# Side-chain swaps in a minibinder against an Lrp/AsnC family transcriptional regulator

The target is an Lrp/AsnC family transcriptional regulator, with this sequence: MARNDKAPHEHARTEQVPPDGALSGKAPARIDDEIDAGIVREISANARATLSDLSTAVALSVSAVQTRLRRLEARGVITGYRAIVEPAAVGKPLAAFVEITPLDPGQPDNAPELLEHLAEIEACHSIAGDASYILFVRVASPRHLEGLIRDIRSAASVSTRTTVVLQTFYENRPILPA

The starting binder is: GIVYRAELEITRKKEGKSPQDEEVERIAERMREEAEKNEETGNSTPVFDLLEELLKVIPAISYRVIVIEKPLPKKN

A model of the two together, with the target as the first chain:
């Protein structure tokens, strides 16, 4: 989402923000403020929401919303913005989950680093199960899938177990529903 | 280098059969035959070509399709 700053035409809201409480440990910053939660909820539902839209939604001035939004971004609560794209429209109609297991469990466990260059891999997770990692991939065809699996095996020295997605009923739903 | 074996798990999730199930099973049997040849040829491409055919006819809600690729054991 582009940050559309509309010039504020009034200063009705106080600039006082509750003290930014430190969250314990090394965990990412957490939301513990109702207004920040409202901002995140609105943006999660519509990343094209303007500062004016958010101002109305949480009943704060545009400048107060902008300050909170910048803080949420700086603290890593909001990590990014992306368009949601129909995979078939960009030639990637076939999705699969690829579980991988190192061929030699005595070797360093660095599969995520070794696979990072493969752009077809949308997500890579370490999992608690029989396999070491599960990958989510999007490809153009079964022939493309075969080539990608070969590249995965070669790059990370793993065996693979590929579960083909036959139909997607829903995905990319807002993390905080309205 | 390393020769890989393709193994297939094509599992019907619903009981009963329909006409589509007969075509799915026909393609699945061909895929299993090609996977067995993989040990002799070292070539899994026919399995993936048949996967493309399978995906055109398989009733998505009724099946699970898994392709497993493992190296063949080395001979002592």
């Amino acid at each position: 989402m582009a940050r559309n700053d509309k010039a504020p035409h009034e200063h009705a809201r106080t600039e006082q923000v509750p003290p930014d409480g430190a969250l314990s440990g090394k965990a990412p910053a957490r939301i513990d403020d109702e207004i920040d939660a409202g901002i995140v909820r609105e943006i999660s539902a519509n990343a094209r929401a303007t500062l004016s839209d958010l101002s109305t939604a949480v009943a704060l001035s545009v400048s107060a919303v902008q300050t909170r939004l910048r803080r949420l971004e700086a603290r890593g609560v909001i990590t990014g913005y992306r368009a949601i794209v129909e995979p078939a429209a960009v030639g990637k109609p076939l999705a699969a989950f690829v579980e991988i297991t190192p061929l030699d469990p005595g070797q360093p466990d660095n599969a995520p680093e070794l696979l990072e260059h493969l752009a077809e891999i949308e997500a890579c997770h370490s999992i608690a199960g029989d396999a070491s990692y599960i990958l989510f991939v999007r490809v153009a065809s079964p022939r493309h899938l075969e080539g990608l699996i070969r590249d995965i095996r070669s790059a990370a020295s793993v065996s693979t177990r590929t579960t083909v997605v036959l139909q997607t009923f829903y995905e990319n739903r807002p993390i905080l529903p309205a | 280098g390393i020769v890989y074996r393709a193994e297939l798990e094509i599992t019907r999730k619903k009981e009963g059969k329909s006409p589509q199930d007969e075509e799915v099973e026909r393609i699945a049997e061909r895929m299993r035959e090609e996977a067995e040849k993989n040990e002799e040829t070292g070539n899994s491409t026919p399995v993936f070509d048949l996967l493309e055919e399978l995906l055109k006819v398989i009733p998505a809600i009724s099946y699970r399709v898994i392709v497993i690729e493992k190296p063949l054991p080395k001979k002592n």

All structures and binding changes here are computed, reflecting how a structure prediction rates each interface, and none is measured.

## The binder's strands and adjoining surfaces

The first variant puts V65D and K70Q into the binder's second strand. In the starting design, which serves as the reference, V65 shares a backbone hydrogen bond with target V164 and packs against V164 and L166, while K70 only grazes target S159. Predicted binding is reduced, and the complex cannot be placed reliably. A carboxylate beside two hydrophobic residues is the likelier cause, although the swaps are not separated.

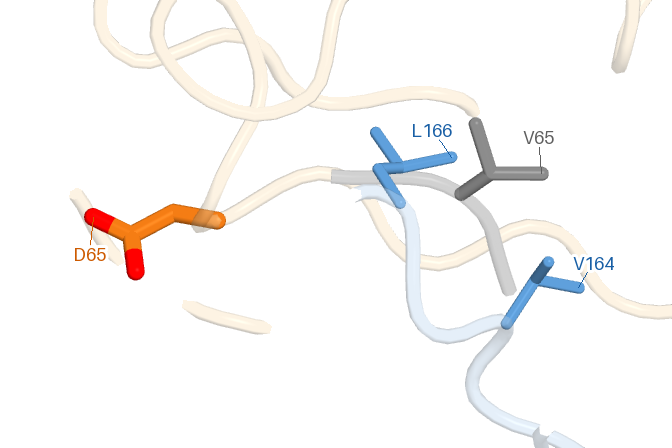
V65D, laid onto the reference pose beside target V164 and L166, with the old side chain gray, the new one orange and target residues blue. Each close-up shows one of several predicted models, with close polar atoms joined by dashes; a bond that most other predictions lack is treated as absent in the text.

The next variant combines E9Y and E52Y. E9, in the first strand, forms a salt bridge with target R161, and E52, in the second helix, rests on target P142. Predicted binding is essentially unchanged. Y9 finds no stable partner and Y52 still lies against P142, so the salt bridge seems dispensable here, unless the ring on the proline offsets its loss.

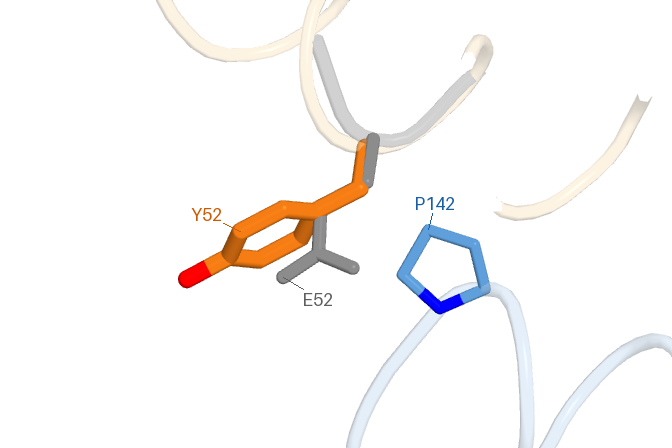
E52Y beside target P142.

I58L alters a residue in the loop after the second helix, where isoleucine packs against target L166. This swap reduces predicted binding and leaves the pose uncertain. Because the two side chains are equally large and both hydrophobic, the position of the branch probably matters.

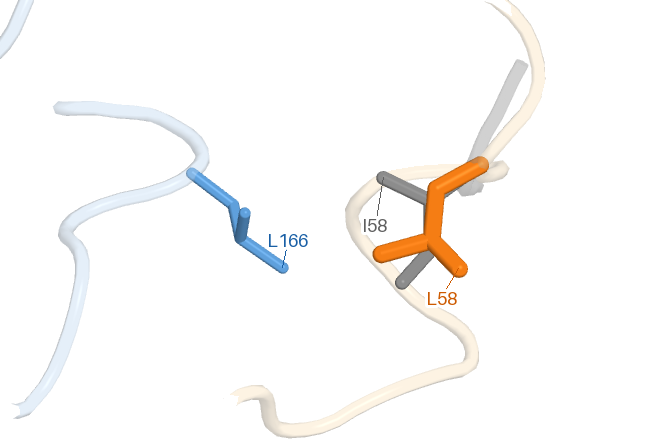
I58L beside target L166.

Y4R and E52V together replace the first-strand tyrosine that lies against target R153 and the glutamate on P142. Predicted binding is again reduced, with no dependable arrangement of the chains. R4 might repel R153, and valine is poorly suited to a helix, so either could be responsible.

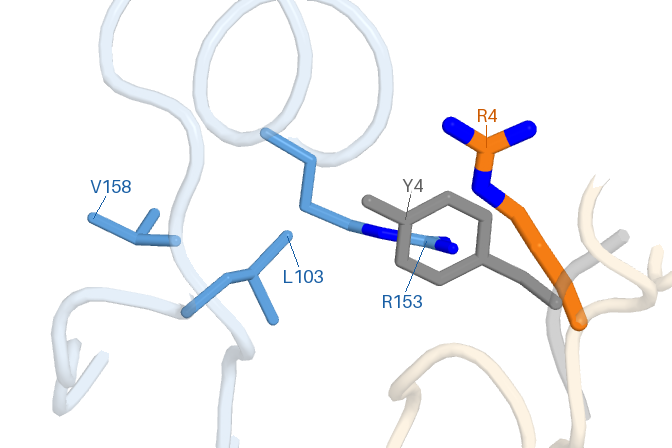
Y4R with target L103, R153 and V158.

## The second strand near target R153

K70R exchanges the lysine that brushes target S159 for another long cation. It leaves predicted binding about the same. R70 makes no lasting contact, which suggests that this side chain contributes little.

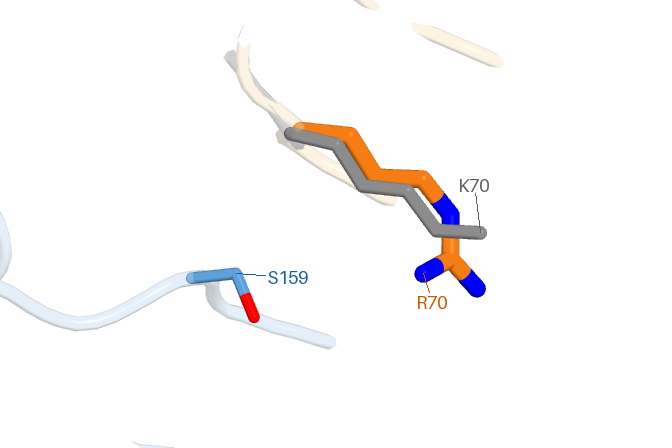
K70R near target S159.

E69D shortens a residue that forms a salt bridge with target R153 and a backbone hydrogen bond with target T160. There is no appreciable change in predicted binding. D69 keeps both interactions and also packs against target I149, R153 and T160. The site apparently accepts either acid, and the added contacts bring no evident benefit.

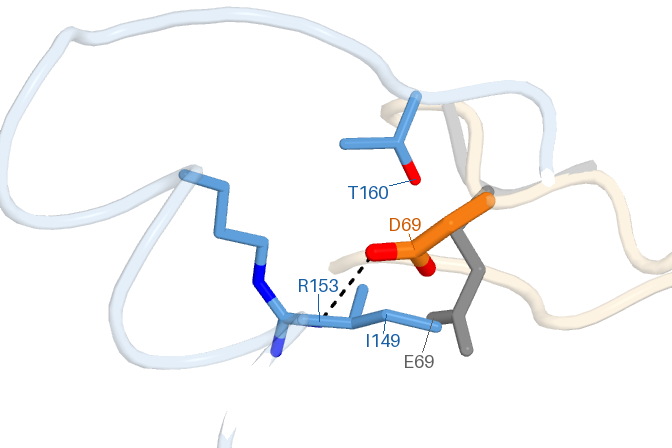
E69D with target I149, R153 and T160.

The same glutamate changes in a variant pairing E69S with F48Y. F48 projects from the second helix onto target P142, L145, E146 and I149. Predicted binding is improved, and this variant becomes the reference. Y48 keeps those contacts except I149, while S69 hydrogen-bonds to R153 and preserves the backbone bond to T160. Position 69 therefore appears not to need a charge, and the tyrosine hydroxyl may suit the partly polar surface around E146. The gain cannot be assigned to either swap alone.

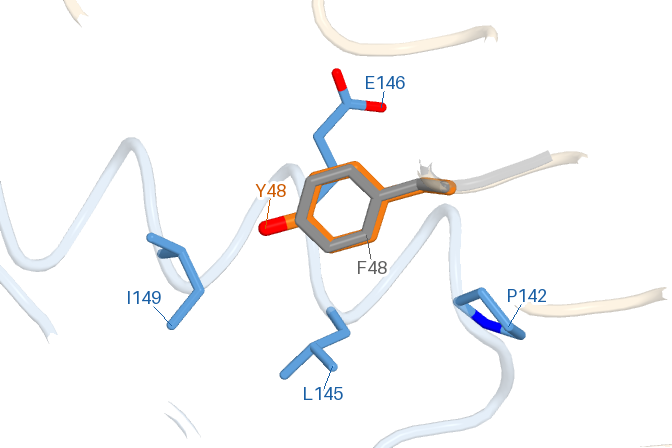
F48Y with target P142, L145, E146 and I149.

## The second helix and target P142

E9A and E52R revisit the binder glutamates that contact target R161 and P142, respectively. Predicted binding is sharply reduced. A9 has no steady contact, R52 remains on P142, and binder I66 loses its packing against target T163. Since the R161 salt bridge was also absent with Y9, its loss alone is an unconvincing explanation. R52 may be unfavorable near target R143, or alanine may support the binder's sheet less well than tyrosine.

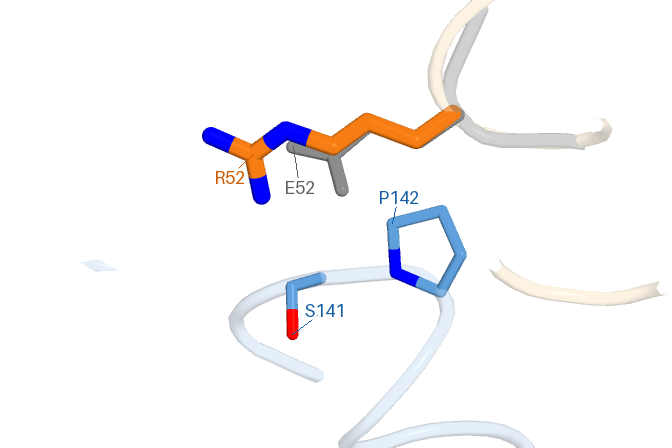
E52R with target S141 and P142.

L51K and L55N change two leucines on the same helical face, which touch target P142 and L94, respectively. The result is a large reduction in predicted binding, without a trustworthy pose. Charged and polar groups probably sit poorly on this nonpolar patch, though their individual effects are unknown.

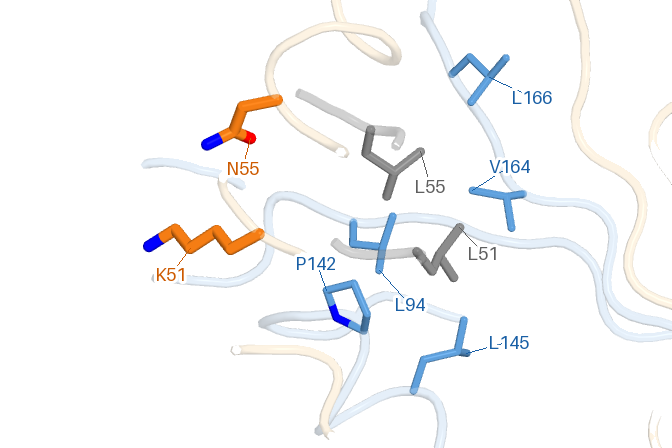
L51K and L55N, laid onto the reference pose, with target L94, P142, L145, V164 and L166.

## The loop and the strand that follows

A60E replaces a small loop residue that nestles against target L166. Predicted binding is greatly reduced. E60 contacts target Q167 instead, and binder V65 also loses touch with L166. The larger, charged side chain seems to disturb the hydrophobic cluster around that leucine.

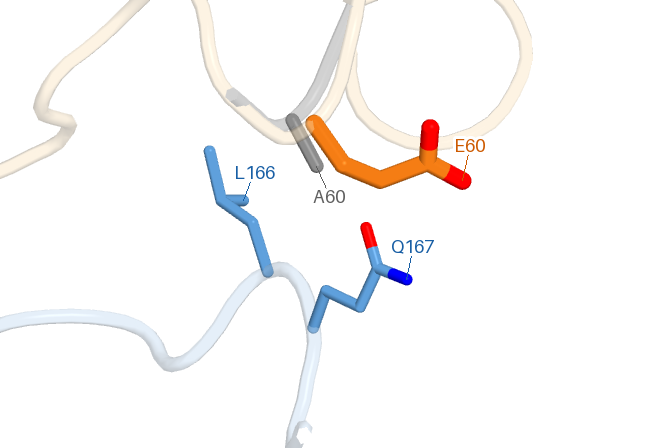
A60E with target L166 and Q167.

One position along, I61E replaces an isoleucine with no consistent target contact. This improves predicted binding, and the swap is carried into the reference. E61 packs against target F169, plausibly resting its methylene groups on the ring while its carboxylate stays solvated.

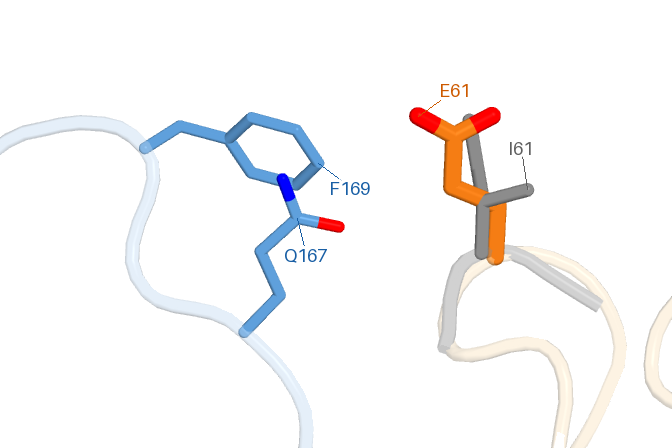
I61E with target Q167 and F169.

V67R falls in the middle of the second strand, where the valine's backbone hydrogen-bonds to target T162. Predicted binding is reduced substantially, and the binder's placement becomes unreliable. Arginine can form the same backbone bond, so the side chain is the likely problem: it is long, less favorable in a strand than valine, and brings positive charge near target R161.

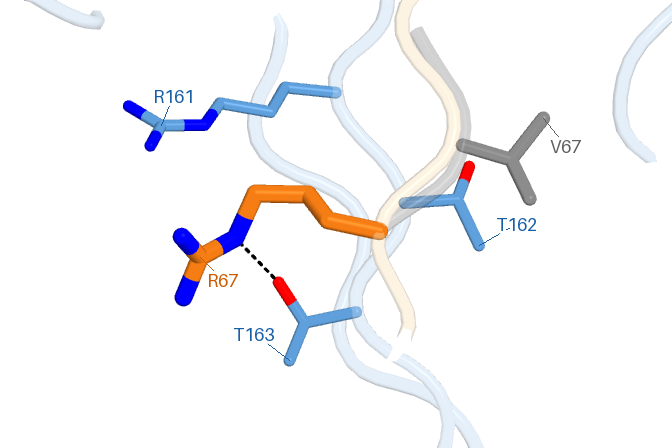
V67R with target R161, T162 and T163.

Y4K and E61F replace the binder residues lying on target R153 and F169, respectively. This pair strongly reduces predicted binding and yields no well-defined complex. Both variants with a cation at position 4 fare poorly, consistent with repulsion from R153 or loss of the ring's packing. Each carries a second swap, however, and here the removal of the favorable E61 may account for much of the effect.

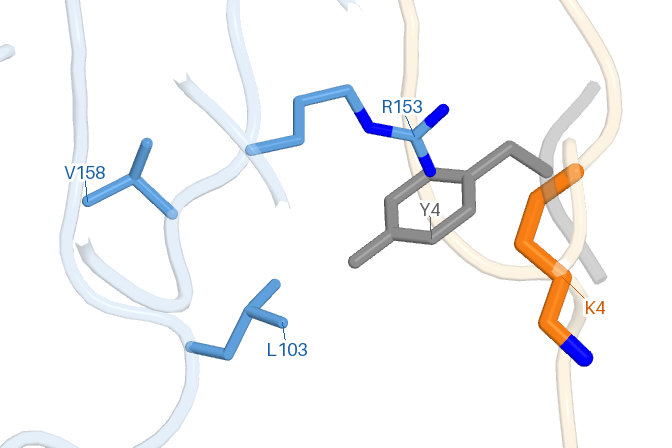
Y4K with target L103, R153 and V158.

## The first helix, the loop and the first strand

E40D shortens an acidic residue in the first helix that has no regular contact with the target. Predicted binding is improved, making this the new reference. D40 is equally out of contact, so the interface offers no explanation for the gain.

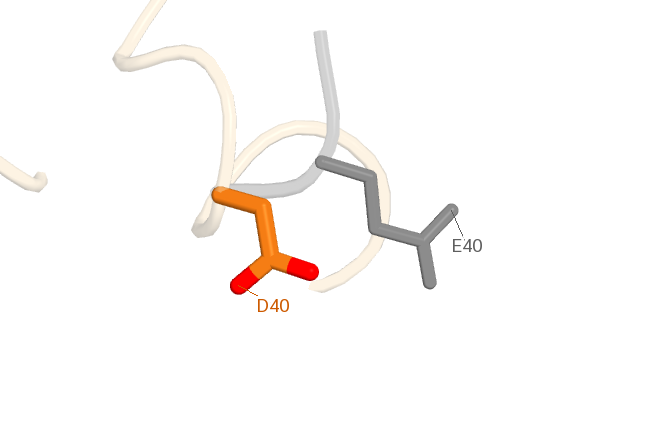
E40D, with no target residue close enough to be drawn.

I58L is now tested in this updated background, again replacing the isoleucine against target L166. This time the reduction in predicted binding is large. L58 still touches L166, so the contacts alone do not explain it. Two losses from the same isolated swap suggest that isoleucine's shape better fits the site or supports the loop.

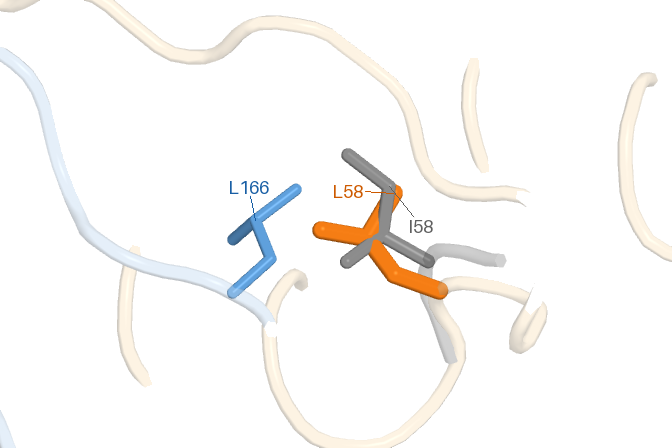
I58L beside target L166 in the updated background.

A6Q, in the first strand, is combined with E29K, in the first helix. Neither original residue touches the target consistently. The variant improves predicted binding, and both swaps are kept. Q6 only just reaches target R153, and K29 has no steady contact. Such sparse contact leaves the cause, and each swap's share, unresolved.

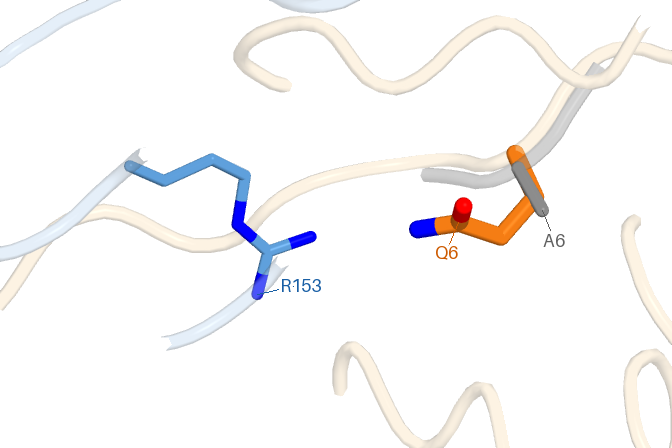
A6Q near target R153.

## The interface as a whole

This last variant is the best overall. It carries A6Q, E29K, E40D, F48Y, I61E and E69S, its interface is modelled with confidence, and its predicted binding is greatly improved over the start.

Its sequence is: GIVYRQELEITRKKEGKSPQDEEVERIAKRMREEAEKNEDTGNSTPVYDLLEELLKVIPAESYRVIVISKPLPKKN

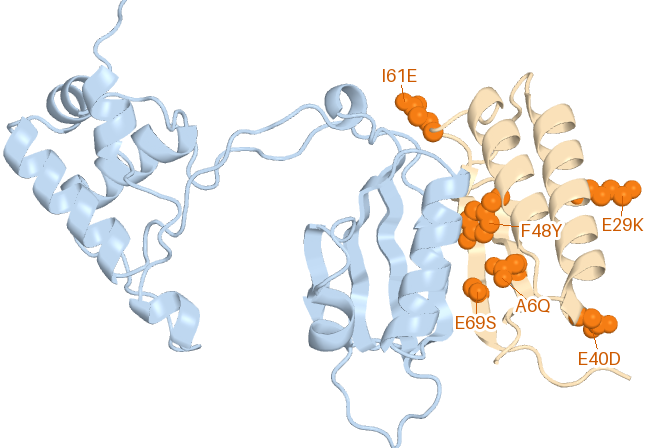
The final complex, with the target pale blue, the binder pale orange and side chains that differ from the start as orange spheres.

The predictions favor a binder strand that pairs with the target's, through backbone bonds from binder 65, 67 and 69 to target V164, T162 and T160. Valine suits 65 and 67, while 69 accepts an acid or serine facing target R153. Binder I66 and I68 pack against target R161, and P71 against target L103, although these positions were not varied.

Around target L166, the favored arrangement is a closely fitted hydrophobic group of binder I58, A60 and V65, with glutamate at 61 reaching target F169. The second helix supplies an aromatic ring at 48 and leucines at 51 and 55, covering target P142, L145 and, in the final model, V164. Its untested polar contacts persist, with binder S44 and T45 bonding to target E146 and binder D49 to target R143. Tyrosine at binder position 4 remains the preferred partner for target R153.

The predictions argue most directly against leucine at binder position 58, glutamate at 60 and arginine at 67. With less certainty, because the swaps came in pairs, they also disfavor polar or charged residues at 51, 55 and 65, and positive charges at 4 and 52, near the target's arginines.